# An antibody Fv against a plasmid stabilization protein

The target was a plasmid stabilization protein from Alphaproteobacteria: MTYTVIFSFEARMDLADLFDYLAEKAGEDFAQAYIRKIIDHCHRFDMFPRRGTLRDDIEPGLRLVGYRRRATIAFRVEEHTVTIARILYGGKSLGGPDDAEEDDDLL

The starting Fv had these heavy-chain and light-chain variable domains: VH: EVQLVESGGGLVQPGGSLRLSCAASGYFFSFNLMNWVRQAPGKGLEWMGWIFTYDGDTIYADSVKGRFTFSLDTSKSTAYLQMNSLRAEDTAVYYCARGPRIRGLRYWGQGTLVTVSS VL: DIQMTQSPSSLSASVGDRVTITCKASQNINNLLAWYQQKPGKAPKALIYSASSLQSGVPYRFSGSGSGTDFTLTISSLQPEDFATYYCQQIWSYPWTFGQGTKVEIK

The two are predicted to dock like this:
Amino acid sequence: MTYTVIFSFEARMDLADLFDYLAEKAGEDFAQAYIRKIIDHCHRFDMFPRRGTLRDDIEPGLRLVGYRRRATIAFRVEEHTVTIARILYGGKSLGGPDDAEEDDDLL
Amino acid sequence: EVQLVESGGGLVQPGGSLRLSCAASGYFFSFNLMNWVRQAPGKGLEWMGWIFTYDGDTIYADSVKGRFTFSLDTSKSTAYLQMNSLRAEDTAVYYCARGPRIRGLRYWGQGTLVTVSS
Amino acid sequence: DIQMTQSPSSLSASVGDRVTITCKASQNINNLLAWYQQKPGKAPKALIYSASSLQSGVPYRFSGSGSGTDFTLTISSLQPEDFATYYCQQIWSYPWTFGQGTKVEIK
């Protein structure tokens, strides 16, 4: 069975924030390539999506998977849908909105 | 240099329609939040929503939901604002503005005036 | 919707004065607040993000502070080019509301 992968509004904002951060740190060519690759990786959750670490303690049904040691993809799996809930970079927390990029020195 | 240029403003009768354009240059167009913000004469700023320039998904403020539609032409690096069923209270300068959530709206166009009157 | 209430609505000041503008949110928005400057006939210009972080190219006489519900923009020594209207904006929850503005006028 193939799942439909969708991105939440929060995940889209995370991608825009990440693009802005990476473009400043490493240039637009690097940023677009990285963002494209993480989006493509998320779309491969359309098959066998029940992966990663289940974190019911954060939210019921939430799963976390690492991406290239720098990013964490948070997502949920429903009957026909995988919803990408968040894309967090550099060890940022899932507790509420991120309040500062200035403390993130990972690249 | 990042530039945003709005166009398409003008005089329109109540109940009419108008399409605004926001042409972008000087940066990679995709993976951005393109916001629309309006300002009625002598009034403050009103956020209208954004469109994500990668997949075209949108969020609208309630004040414009159902009457206004955001869209993109990525081949032209252009965002559009389709306005339908216009009312006098929609009279404003309309801005497009680009920025991520955290670092805010760092790039703005010059604005285009829409006047809705008989 | 989160209401953003600025005080004062307008003020008169002389070049060299210290100017303080406040912005109150109707609920906790952590530090997800931005400040903008707008001159007549021009688009707004971003000054401050995340309550206290200065945008690139903004003079150091501008500073922001606060968290939660109470926020302050300070201009330490007002310059002729600082006579403008200032807006705060919250980005905690949709819609991303602006304050009503504070007009800073020459005395």

Numbering is sequential along each chain and follows no antibody scheme. All structures and binding effects here were inferred by computation, and none was measured.

The site was a largely helical surface. Heavy-chain CDR-H1 lay against target A16, F19, Q32, I35 and I39, while CDR-H2 covered target F9, R12 and M13. The arginine-rich CDR-H3 faced the acidic target residues D17, D20 and E24, and light-chain Y94 and W96 rested on target M13. Each candidate was built from and compared with the reference, the best design up to that point.

## CDR-H1 and its neighbouring loops

According to the prediction, heavy-chain L33→I/R98→H made the binder far worse at holding the target. Isoleucine still met target A16, but histidine lost the arginine's glancing contact with target F19. Elsewhere, heavy-chain P100 reached target A16, and heavy-chain Y54 lost its hydrogen bond to target R36. These modest changes did not readily explain so large a drop, and neither substitution could be singled out.

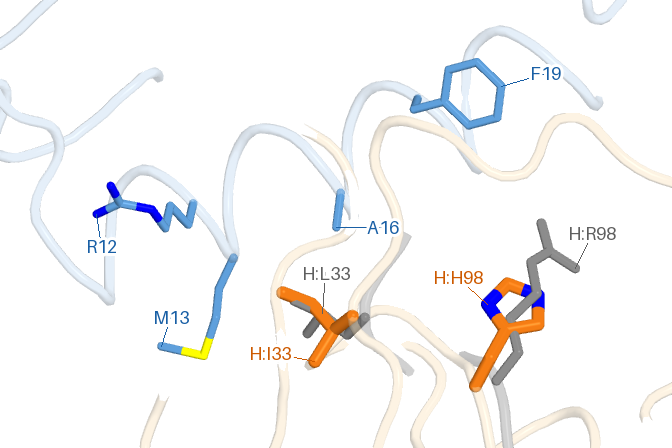
Heavy-chain L33→I/R98→H near target R12, M13, A16 and F19, with old side chains gray, new ones orange and target residues blue. Throughout, dashed lines are the polar contacts of just the one model drawn; the discussion ignores those that don't recur across predictions.

Heavy-chain D55→E greatly weakened predicted binding. The aspartate had lain against target R12 in a salt bridge, whereas the glutamate candidate could not be placed reliably. Since the charge was unchanged, the extra methylene probably spoiled the local fit.

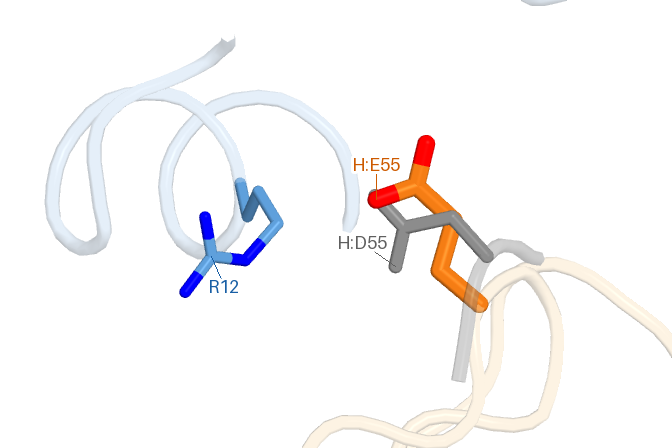
Heavy-chain D55→E beside target R12.

When heavy-chain F28→K/N32→D was introduced, modelled binding improved, and this candidate became the reference. The phenylalanine had touched target F19 and Q32 and made a backbone hydrogen bond to target E28, yet lysine found no lasting partner. Heavy-chain residue 32 went from grazing target A16 and F19 to grazing only A16. The contacts did not account for the gain, which belonged to the pair.

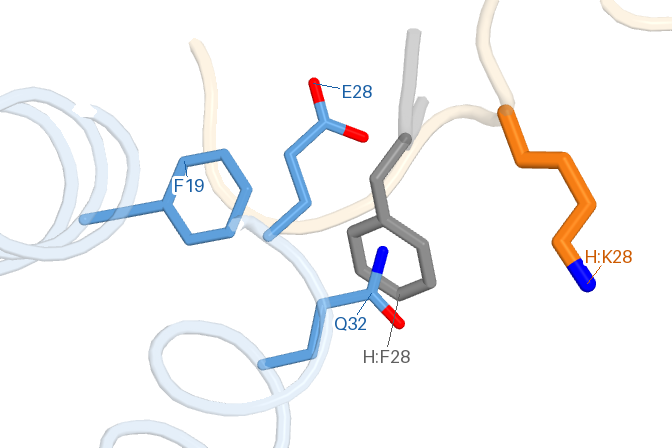
Heavy-chain F28→K near target F19, E28 and Q32.

## CDR-H3 and CDR-H2 along the helix

Heavy-chain R106→M, compared with the new reference, was predicted to reduce affinity sharply. Arginine had formed a salt bridge with target D20, which methionine merely brushed. Methionine is long and flexible but neutral, so the likely cost was the loss of a positive charge facing the acidic patch.

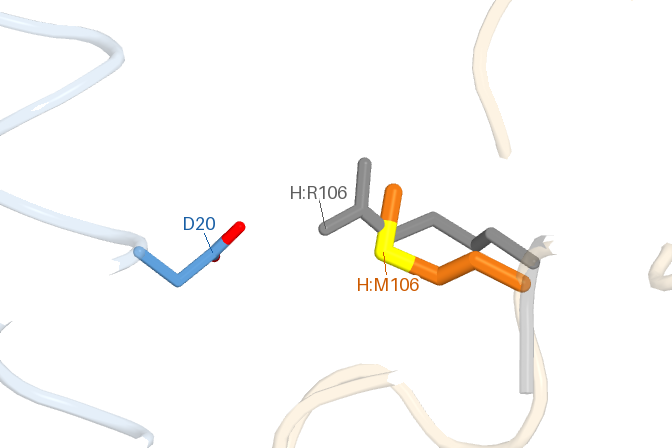
Heavy-chain R106→M beside target D20.

As for heavy-chain F52→E/R101→Y, the Fv ended up binding far worse in the model. The phenylalanine had leaned on target R12, and the arginine had touched target M13 while making a backbone hydrogen bond to target D17. No trustworthy pose emerged for the candidate. Removing the ring or making the binder more negative near an acidic surface could each have contributed.

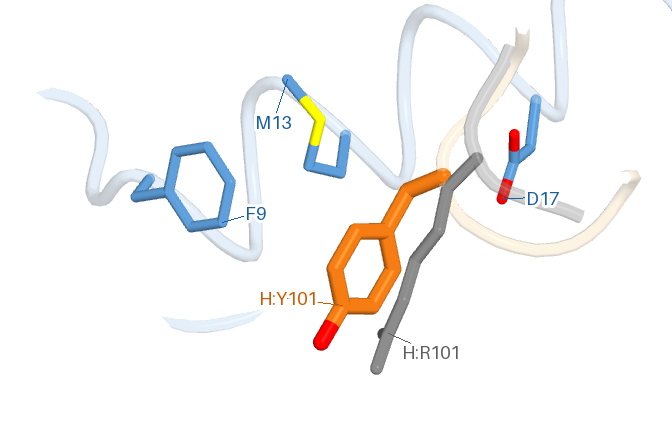
Heavy-chain R101→Y near target F9, M13 and D17.

Heavy-chain L33→Y/Y54→R fell far below the reference in predicted binding. The leucine had sat against target A16 and the original tyrosine against target I39, but the candidate's placement was uncertain. A ring may have crowded the small alanine, or a charged side chain may have suited the nonpolar isoleucine poorly.

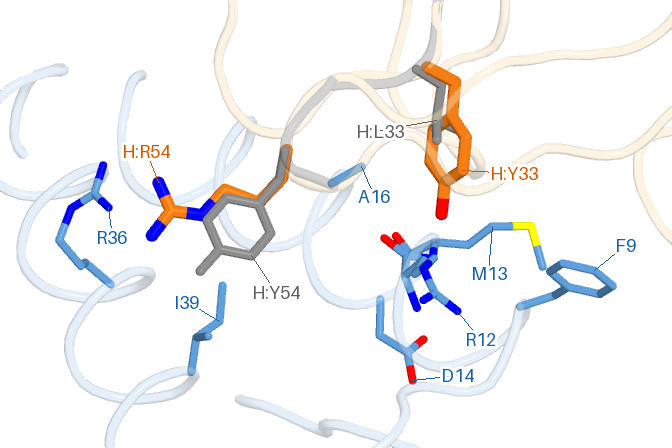
Heavy-chain L33→Y/Y54→R laid onto the earlier design's pose, with target residues including M13, A16, R36 and I39.

By the prediction, heavy-chain D55→Q/R103→H left the binder worse at holding the target. Glutamine stayed against target R12 but gave up the salt bridge. Histidine hydrogen-bonded to target D20 and touched both D20 and E24, where arginine had formed salt bridges. Heavy-chain W50 and F52 gained packing, while heavy-chain L33 lost target A16 and heavy-chain P100 and R101 lost contacts with target D17. The new neutral contacts apparently did not make up for the lost ones, notably the charge pairs.

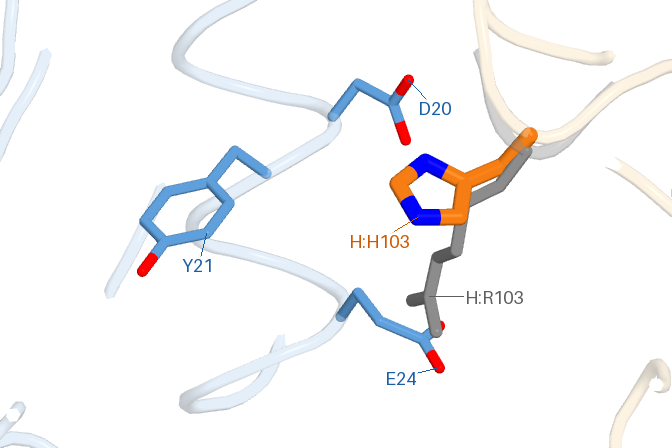
Heavy-chain R103→H near target D20, Y21 and E24, with the old binder laid onto the new pose.

Heavy-chain I102→M weakened computed binding. Both residues lay against target D17 and made a backbone hydrogen bond to it, and heavy-chain R98 even gained a salt bridge with target E28. The contacts left the decline unexplained, although branched isoleucine may have steadied the loop better than flexible methionine.

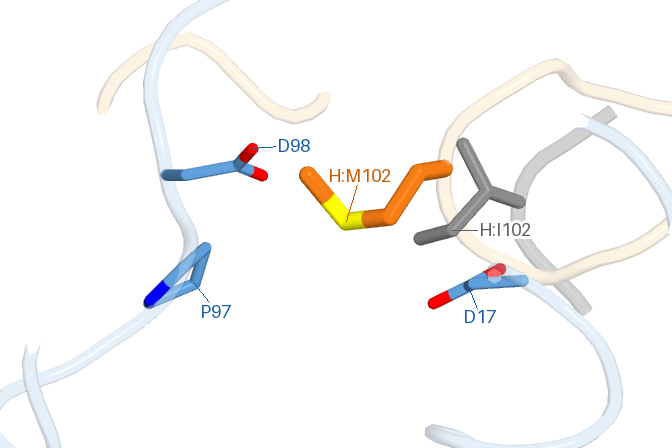
Heavy-chain I102→M near target D17, P97 and D98.

## Around target F9 and R12

With heavy-chain F52→G introduced, predicted binding declined steeply. The ring had rested on target R12, and without it the complex had no dependable pose. Glycine removes the side chain and loosens the backbone, so both lost packing and a less ordered CDR-H2 were plausible causes.

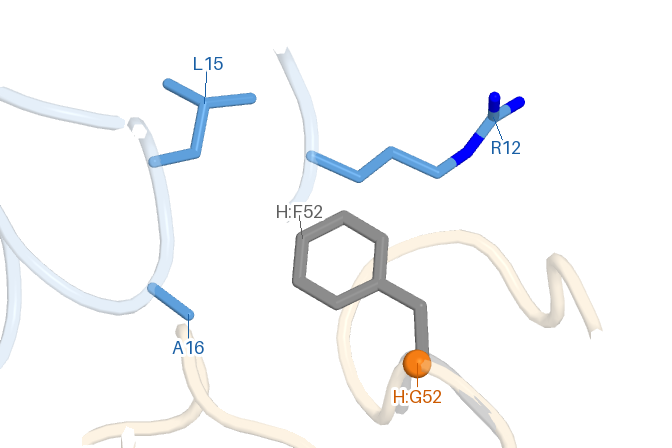
Heavy-chain F52→G laid onto the earlier design's pose, near target R12, L15 and A16.

Heavy-chain D57→E was predicted to enhance affinity and was carried into the reference. Both acids lay against target F9 and R12, but only the aspartate formed a salt bridge with R12 in this comparison, so the contacts offered no clear reason for the gain. The same lengthening had been costly at heavy-chain position 55, showing how much a conservative substitution depended on its location.

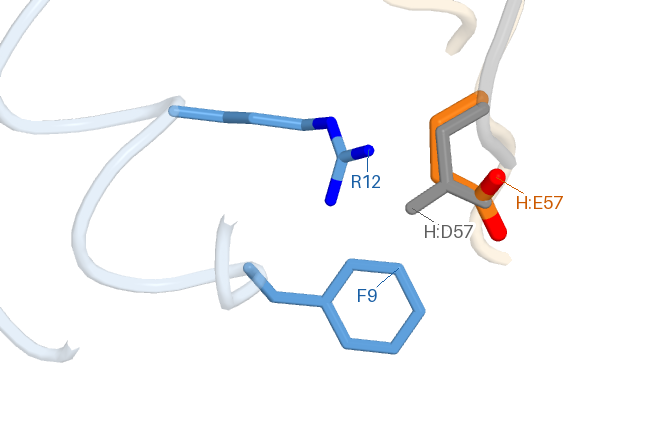
Heavy-chain D57→E beside target F9 and R12.

With heavy-chain F52→W/D55→A, the Fv ended up with much poorer modelled binding. Tryptophan kept the contact with target R12 and added target L15, while alanine lost both the packing and the salt bridge with R12. Heavy-chain D32 and W50 gained contacts, but heavy-chain R101 and light-chain Y94 and W96 all lost target M13. The missing charge, a shift caused by the larger ring, or both could have been responsible.

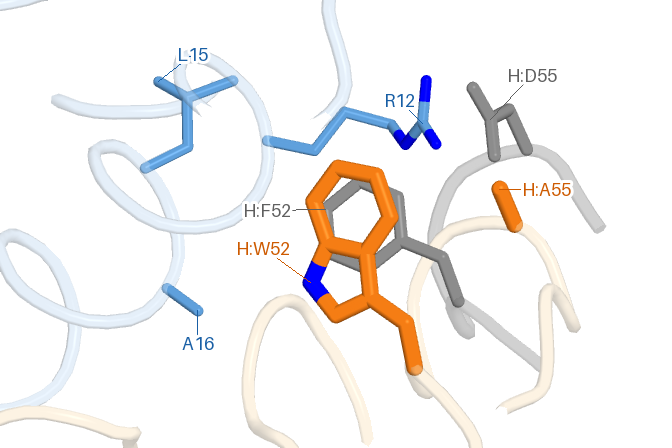
Heavy-chain F52→W/D55→A near target R12, L15 and A16.

## CDR-H3, the light chain and the acidic patch

Heavy-chain P100→A/light-chain I91→L outperformed the reference in predicted binding and replaced it. Proline had touched target A16, D17 and D20, whereas alanine kept A16 and made a backbone hydrogen bond to D20. Light-chain residue 91 had no persistent target contact in either form.

The footprint also shifted. Heavy-chain V2 and Y27 reached target E28, and heavy-chain K28 made a backbone hydrogen bond to target Q32. Heavy-chain D55 and E57 lost packing against target R12, as did heavy-chain I59 against target F9. Replacing proline frees a backbone amide and may have let the loop settle differently, though an indirect light-chain contribution could not be excluded.

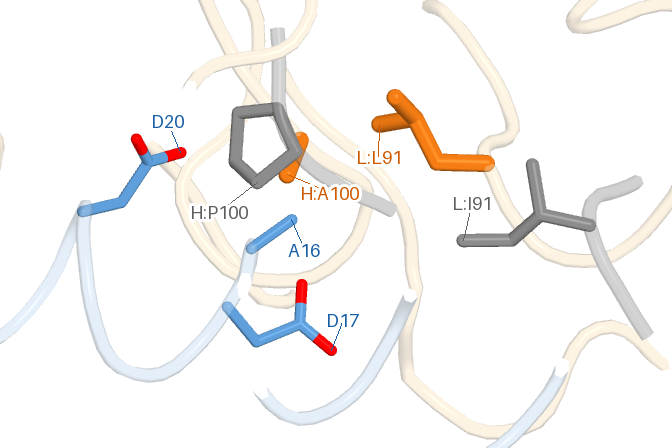
Heavy-chain P100→A/light-chain I91→L with target A16, D17 and D20.

According to the model, heavy-chain A100→T/R106→V made the binder worse at holding the target. Threonine kept target A16, lay against D20 and hydrogen-bonded to D17 and D20. Valine lost the packing and salt bridge that arginine by then made with target E24, and heavy-chain R103 moved from target Y21 to E24. Given the earlier methionine result, the lost charge was the likelier cause, but threonine was not tested alone.

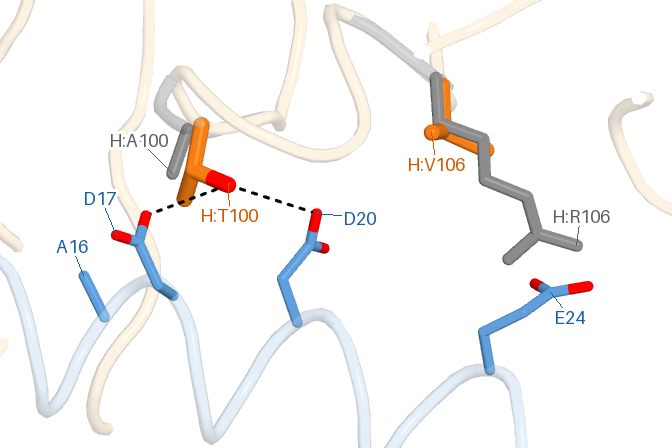
Heavy-chain A100→T/R106→V near target A16, D17, D20 and E24.

Heavy-chain R103→Y/light-chain S56→L had essentially no effect on predicted binding and was not kept. Tyrosine lay against target D20 and Y21 as arginine had, and leucine made fuller contact with target E24 than serine. Heavy-chain R103 had no salt bridge in this reference, which may explain why its charge could go, unless the substitutions offset each other.

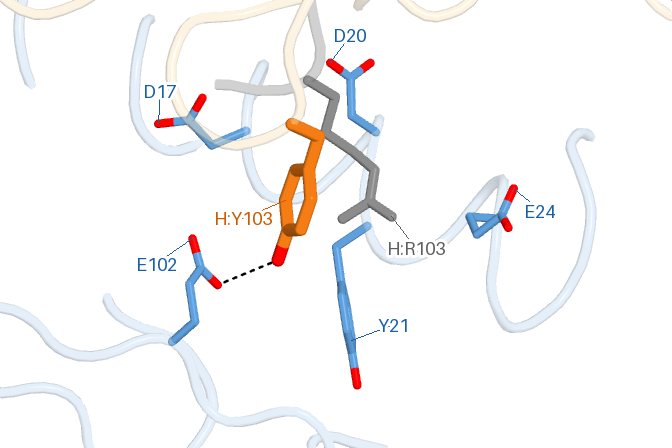
Heavy-chain R103→Y with target residues including D17, D20, Y21 and E24.

## The CDR-H2 and CDR-H1 flanks

When heavy-chain W50→T entered the reference, computed binding declined. The indole had covered target F9 and M13, and threonine held neither. Heavy-chain I59 picked up target F9, but heavy-chain E57, F52 and V2 lost target F9, A16 and E28, respectively. A small polar side chain seemed unable to cover this hydrophobic patch.

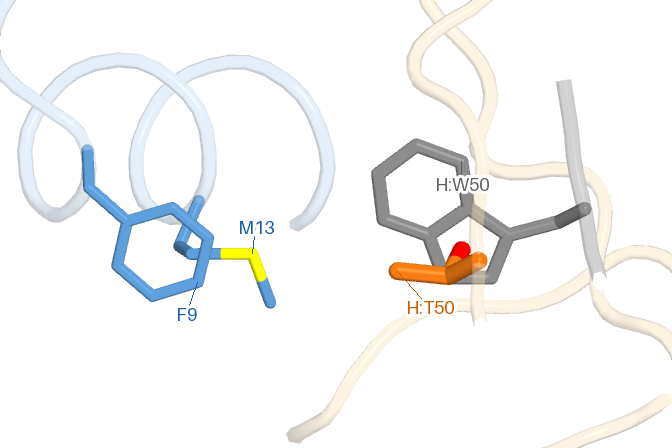
Heavy-chain W50→T beside target F9 and M13.

Heavy-chain D32→N/E57→D, restoring two starting residues, was predicted to roughly preserve affinity, so the reference stood. Either residue at heavy-chain position 32 touched target F19. Both acids at heavy-chain position 57 formed a salt bridge with target R12, though only glutamate reached target F9. Heavy-chain R103 gained contact with target E24, and heavy-chain K28 lost its hydrogen bond to target Q32. Unless the reversions cancelled out, these two choices mattered little in this background.

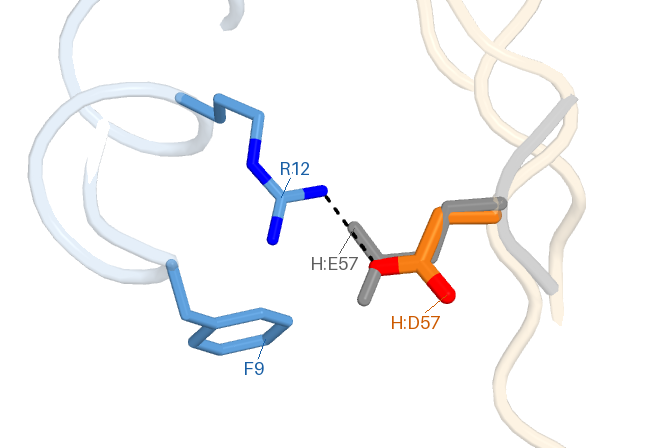
Heavy-chain E57→D near target F9 and R12.

## The whole interface

The best design carried heavy-chain F28→K/N32→D/D57→E/P100→A and light-chain I91→L. It was predicted to bind far better than the starting Fv, and its interface was modelled with confidence.

Its sequence was: VH: EVQLVESGGGLVQPGGSLRLSCAASGYKFSFDLMNWVRQAPGKGLEWMGWIFTYDGETIYADSVKGRFTFSLDTSKSTAYLQMNSLRAEDTAVYYCARGARIRGLRYWGQGTLVTVSS VL: DIQMTQSPSSLSASVGDRVTITCKASQNINNLLAWYQQKPGKAPKALIYSASSLQSGVPYRFSGSGSGTDFTLTISSLQPEDFATYYCQQLWSYPWTFGQGTKVEIK

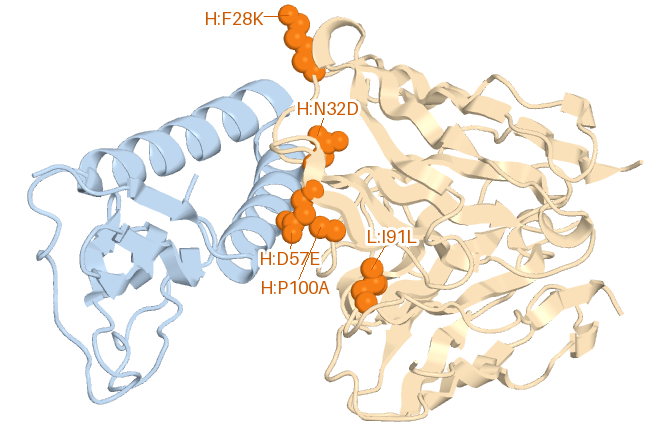
The whole final complex, with the target pale blue, the binder pale orange and side chains that differ from the start as orange spheres.

The predictions favored aromatic and aliphatic cover over the site's nonpolar surface. That meant heavy-chain W50 on target F9 and M13, heavy-chain F52 on target R12, M13 and A16, and heavy-chain L33 on target M13 and A16, although L33 was varied only in pairs. Heavy-chain F31 spanned target F19, Q32, I35, R36 and I39, but its importance went untested.

They also favored complementary charges on either side. Target R12 was best met by aspartate at heavy-chain position 55, supported by either acid at 57. The acidic patch called for arginine at heavy-chain position 106, and in the final model heavy-chain R101 also paired with target D14 and D17, despite lying near target R86, while heavy-chain R98 paired with target E28. Within CDR-H3, isoleucine was preferred to methionine at 102, and alanine to proline at 100 when accompanied by light-chain L91.

The changes to avoid, by these predictions, were stripping the rings from heavy-chain positions 50 and 52, lengthening heavy-chain D55 or probably neutralizing it, and removing the charge of heavy-chain R106, even when new contacts appeared elsewhere.